Mutations in a helical minibinder against an AB hydrolase-1 domain-containing protein

The target is an AB hydrolase-1 domain-containing protein with the sequence: MYFPTFRSAAVHAAAALCLLTAATAPAFAAPIRNIVLVHGAFVGGAGWRPVYDILTRDGYQVTLVQEPLTSFNDDVTATRRVLDDLDGPAVLVGHSYGGAIITEAGNDDHVKALVYIAAHALDVGETEASNGKKYPNSTKAVIRTPDNFLYLNPADYPSDFAADLPRAQAEFEAHAQMPTSASVFTALIPDPAWKSKPSWYMVAKADKIINPDLERMYAARAHAHTVEIDGASHSVYESHPREVAALIEQAAQSAQ

The starting binder, 87 residues in three helices, has the sequence: GEEEAARYRAFLKTTPALDAVLFEEVEASGSPRLDDLYNEYLSAVGNLQVKLILYAKSDDPGERERYLAEAREAYEEVLDALERMAR

The site includes the target's loop residues H223 and A224, the strand from H225 to V227, the helix from R242 to S254, and a helical stretch near the N-terminus. Binder helix 2 runs across the loop, strand and C-terminal helix. Helix 1 reaches the two histidines and the N-terminal stretch, and helix 3 meets target R242. All structures and binding effects described here are computed, and none has been measured. Each trial is compared with the reference, the best design up to that point.

Trial 1 combines R7M, A10K, L42K and E83Y, and is predicted to destabilize the complex severely. The variant cannot be placed reliably on the target. In the reference, binder R7 and A10 have no lasting contact and E83 only grazes target Y2, whereas L42 in helix 2 lies against target H223, A224 and H225. Putting a charged lysine in this snug position is a plausible cause, although the four mutations cannot be separated.

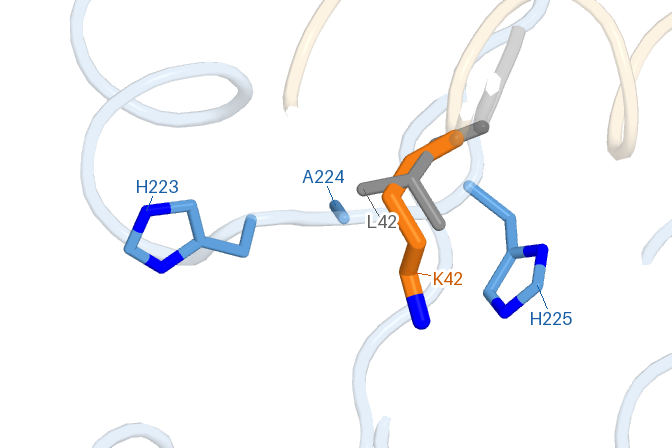
L42K is shown beside target H223, A224 and H225, with the old side chain in gray, the new one in orange and target residues in blue. The close-ups each come from a single predicted structure, whose polar contacts are dashed; a bond that most other predictions lack is treated as absent in the text.

In trial 2, with L42M and G46K, the modelled interface deteriorates sharply, and no dependable binding arrangement emerges. Methionine keeps binder position 42 hydrophobic but changes its shape. Binder G46, one helical turn along, sits close to target H225, V227 and Q250 with no side chain to accommodate. A long, charged lysine probably lacks room there, though the methionine may also contribute.

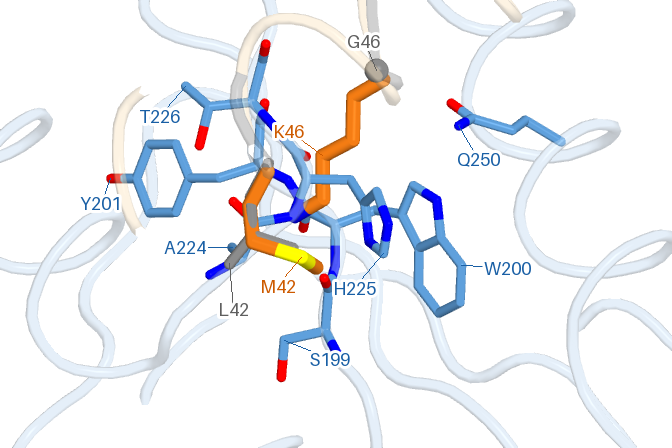
G46K and L42M are laid onto the earlier design's pose, with target W200, A224, H225, T226 and Q250 among the residues drawn.

Trial 3 introduces L82M and A86G near the end of helix 3 and is predicted to stabilize the complex. Binder M82 touches target F6 only lightly, as the leucine did. Binder A86 rested against F6, while G86 instead forms a backbone-to-backbone hydrogen bond with target R7. Glycine's flexibility may let the end of the helix adopt the geometry this bond needs. The variant becomes the reference, with both mutations carried forward.

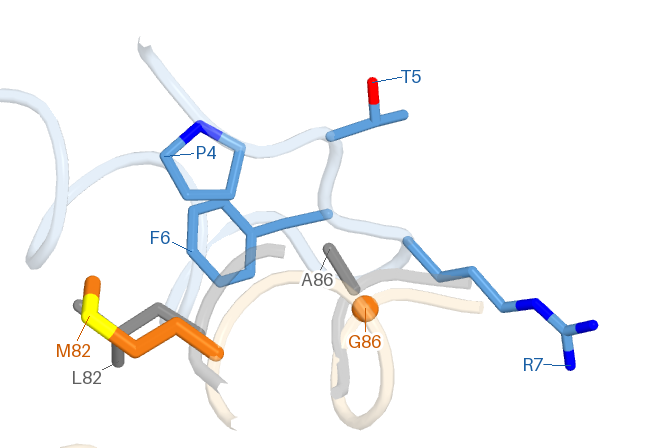
A86G and L82M are shown with target P4, T5, F6 and R7.

Trial 4 tests D35Y, N39I, L54I and E83F, and the modelled interface is far poorer. The binder's position becomes uncertain, so only the old contacts can be read. Binder D35 hydrogen-bonds to target H223 and N39 to the backbone of target A220, a bond that an isoleucine side chain cannot make. Binder L54 lies against target R242 and A246, and E83 against target P4. Losing the polar contacts could explain the result, but so could altered packing.

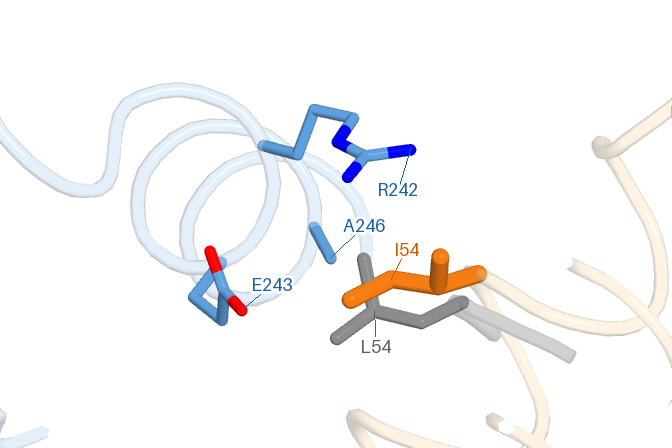
L54I is shown with target R242, E243 and A246.

The pair Q49L and I53M in trial 5 is predicted to destabilize the complex strongly, leaving no trustworthy placement. Both binder positions face the target's C-terminal helix. In the reference, Q49 leans on target Q250 and hydrogen-bonds to it, while I53 covers target A246 and Q250. Leucine keeps much of glutamine's bulk without its polar group, and methionine is more flexible than isoleucine. Either could spoil the fit between the helices.

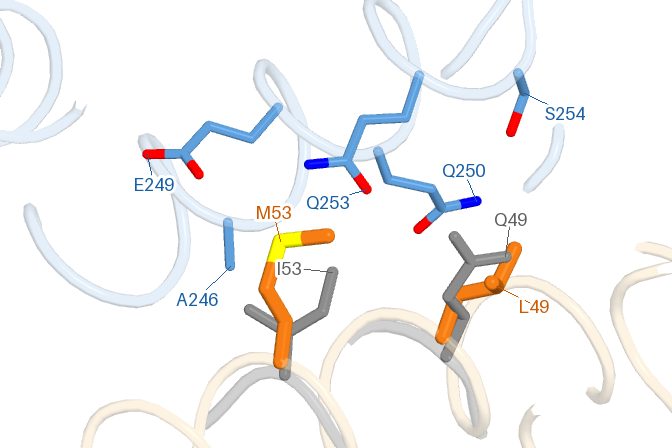
I53M and Q49L are shown with target A246, E249, Q250, Q253 and S254.

With E25Y, L42R, E83V and G86A in trial 6, the modelled interface again deteriorates greatly, and the binder has no well-defined position. The mutations replace binder E25 against target A10, E83 against target P4, and G86 with its backbone bond to target R7. Arginine also displaces the leucine from target H223, A224 and H225. Lysine, methionine and arginine at binder position 42 have each appeared in a much poorer variant. This suggests that leucine's compact hydrophobic shape matters, although none was tested alone.

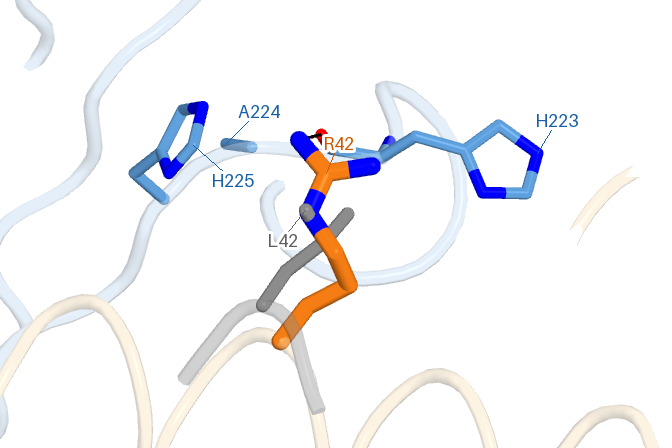
L42R is shown with target H223, A224 and H225.

Trial 7 reverts a single position, M82L, and is predicted to destabilize the complex. The light contact of binder residue 82 moves from target F6 to V11, and binder F23 loses its contact with target H223. Methionine is therefore favored over leucine when G86 is present, and M82 stays. Such faint local contacts do not explain why.

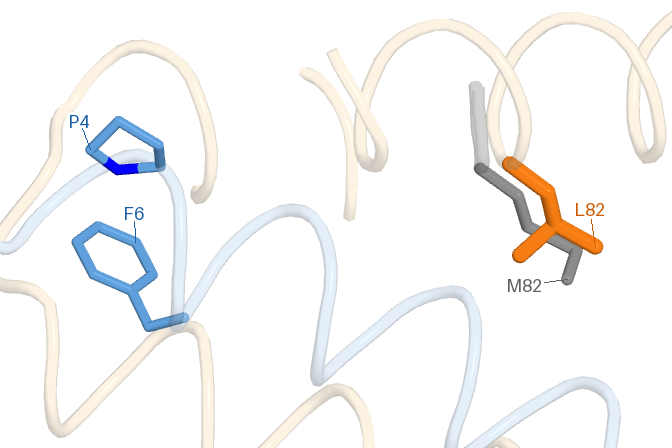
M82L is shown with target P4 and F6.

N47T alone, in trial 8, leaves the modelled interface about as good as before. Binder N47 skims target T226, V227 and E228, and the shorter threonine skims only T226 and V227. Elsewhere, binder V21 loses contact with target A10, and binder F23 with target H223. Position 47 appears peripheral enough to accept either small polar residue. The reference is unchanged.

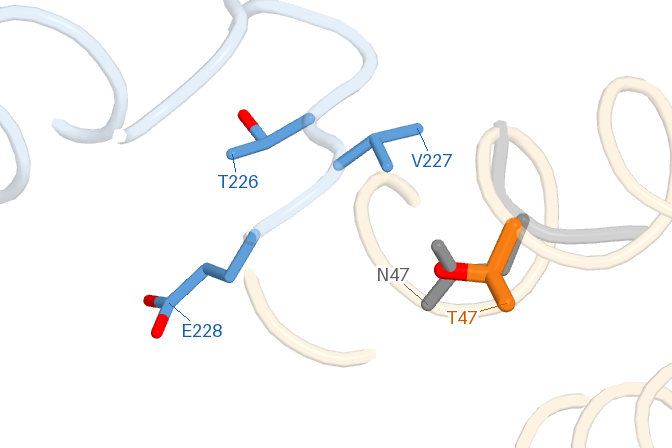
N47T is shown with target T226, V227 and E228.

In trial 9, which combines Y38F, N47T, V78A and R87Q, the modelled interface improves. Binder F38 lies against target H223 as the tyrosine did, so this contact does not need the hydroxyl. T47 stays at the edge of the strand, and position 78 has no persistent target contact before or after. Binder R87 had a hydrogen bond involving backbone with target R7, whereas Q87 only brushes target S8. Binder V50 also loses contact with target V227. These contacts do not account for the gain. Since N47T alone was neutral, the benefit probably comes from the other mutations or their combination. All four enter the new reference.

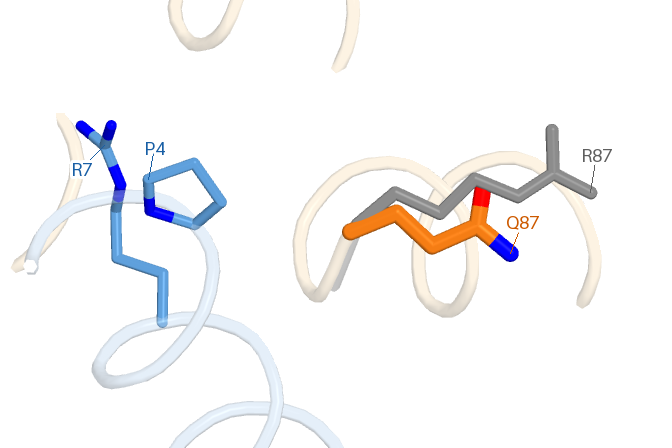
R87Q is shown with target P4 and R7.

Trial 10 brings F11Y, T14Y, L34G and D35L, and a large destabilization is predicted, with no reliable arrangement of the complex. Binder F11 and L34 have no regular target contacts in the reference, though glycine at 34 could loosen helix 2. Binder T14 fits against target C18 and A22, where tyrosine may be too large. Leucine at 35 cannot keep the hydrogen bond to target H223. Any of these could contribute.

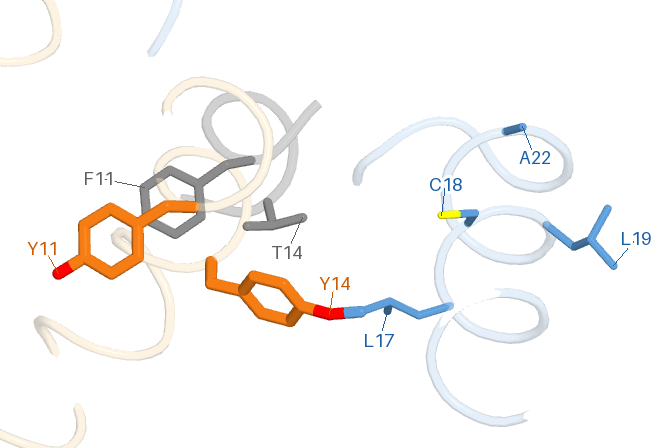
T14Y and F11Y are shown with target L17, C18, L19 and A22.

For L22K, F23N, V50I and K57N in trial 11, the modelled interface deteriorates markedly and the binder shifts. Binder K22 gives up the leucine's contact with target V11, and N23 trades aromatic packing against target H223 for a hydrogen bond. I50 still meets target A246 and L247. The short, neutral N57 hardly reaches target D58 and E249, with which K57 formed salt bridges. Helix 1 also loses contacts with target A14, C18 and A22. The new hydrogen bond apparently cannot offset the lost hydrophobic and charged contacts.

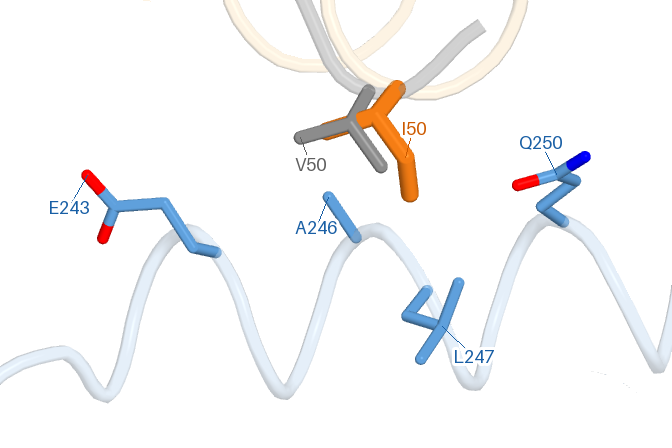
V50I is shown with target E243, A246, L247 and Q250.

Trial 12, with L22I, L34E, N39L and G46T, is also predicted to destabilize the complex greatly. Binder I22 loses contact with target V11, and position 34 remains out of the interface. L39 still touches target A220 but cannot hydrogen-bond to its backbone. T46 presses against target H225, T226 and V227, where glycine made only slight contact. The binder moves, and the hydrogen bonds from its D19 to target H225 and its D35 to target H223 disappear, as does the contact of its T14 with target A22. As with lysine in trial 2, a side chain at 46 may wedge helix 2 away from the strand, though neither trial isolates it.

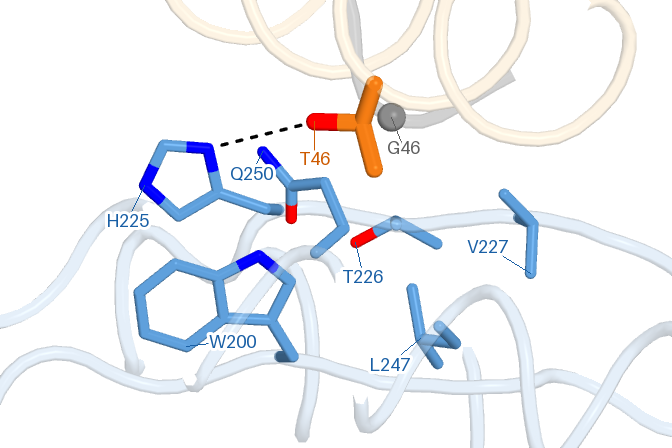
G46T is shown with target W200, H225, T226, V227, L247 and Q250.

The single mutation Q49G in trial 13 is predicted to stabilize the complex substantially. Binder Q49 rested on target Q250, which glycine scarcely touches, but neighboring residues gain contacts. Binder V45 forms a hydrogen bond involving backbone with target Q250, V50 regains target V227, and I53 reaches target E249. Removing the side chain seems to let helix 2 settle closer, outweighing glycine's usual cost to a helix. This reading also fits trial 5, where leucine retained the bulk. G49 joins the reference.

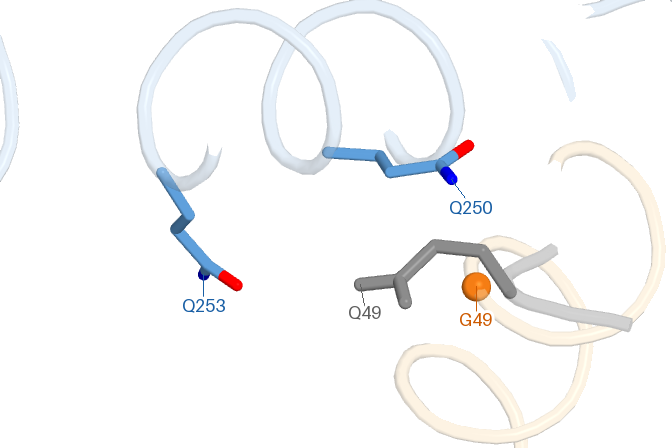
Q49G is shown with target Q250 and Q253.

In trial 14, A10I, D35M, L79W and M82I together make the modelled interface deteriorate. Binder W79 gains packing against target A15 and L19, I10 grazes target A22, and I82 lightly touches target V11 and A15. Binder T14 and L18 gain contacts in the same region, and L42 gains a backbone bond to target T226. However, M35 loses the hydrogen bond to target H223. Binder N39 loses its bond to target A220, L42 its packing against H225, and I53 its contact with E249. Extra contact with the N-terminal stretch does not appear to compensate for these losses along helix 2.

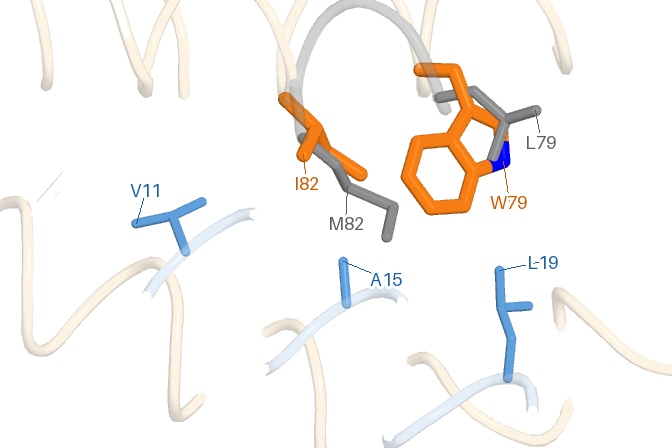
L79W and M82I are shown with target V11, A15 and L19.

The best design is that of trial 13, which carries Y38F, N47T, Q49G, V78A, L82M, A86G and R87Q. Its interface is modelled with confidence, and it is predicted to form a much more stable complex than the starting binder. Its sequence is: GEEEAARYRAFLKTTPALDAVLFEEVEASGSPRLDDLFNEYLSAVGTLGVKLILYAKSDDPGERERYLAEAREAYEEALDAMERMGQ

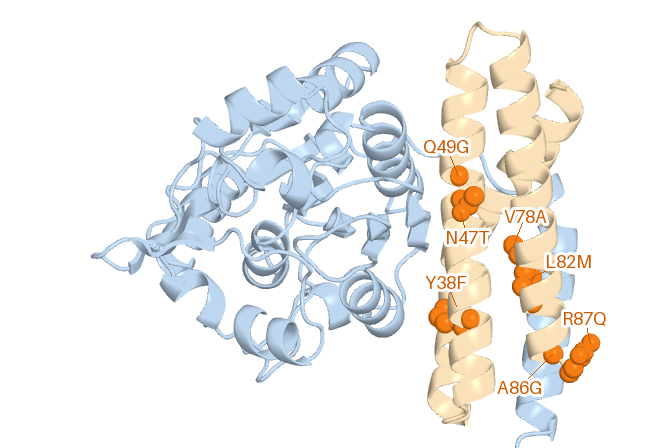
The whole final complex is shown with the target in pale blue, the binder in pale orange and the side chains that differ from the start as orange spheres.

The predictions favor a binder whose helix 2 lies close against the target. Around target H223 to H225, they favor aromatic rings at binder positions 23 and 38, leucine at 42, valine at 45, and hydrogen bonds from D19 and D35, with N39 bonding to the backbone of target A220. Binder V50, I53 and L54 supply aliphatic packing around target A246. Binder K57 pairs with target D58 and E249, while E63 and Y67 hold target R242. Glycine at 49 has the clearest support, and methionine is preferred to leucine at 82. Evidence from combined mutations, which is less certain, argues against a side chain at 46, a charge at 42, hydrophobic replacements at 35 and 39, and gains at the N-terminal stretch that cost contacts along helix 2.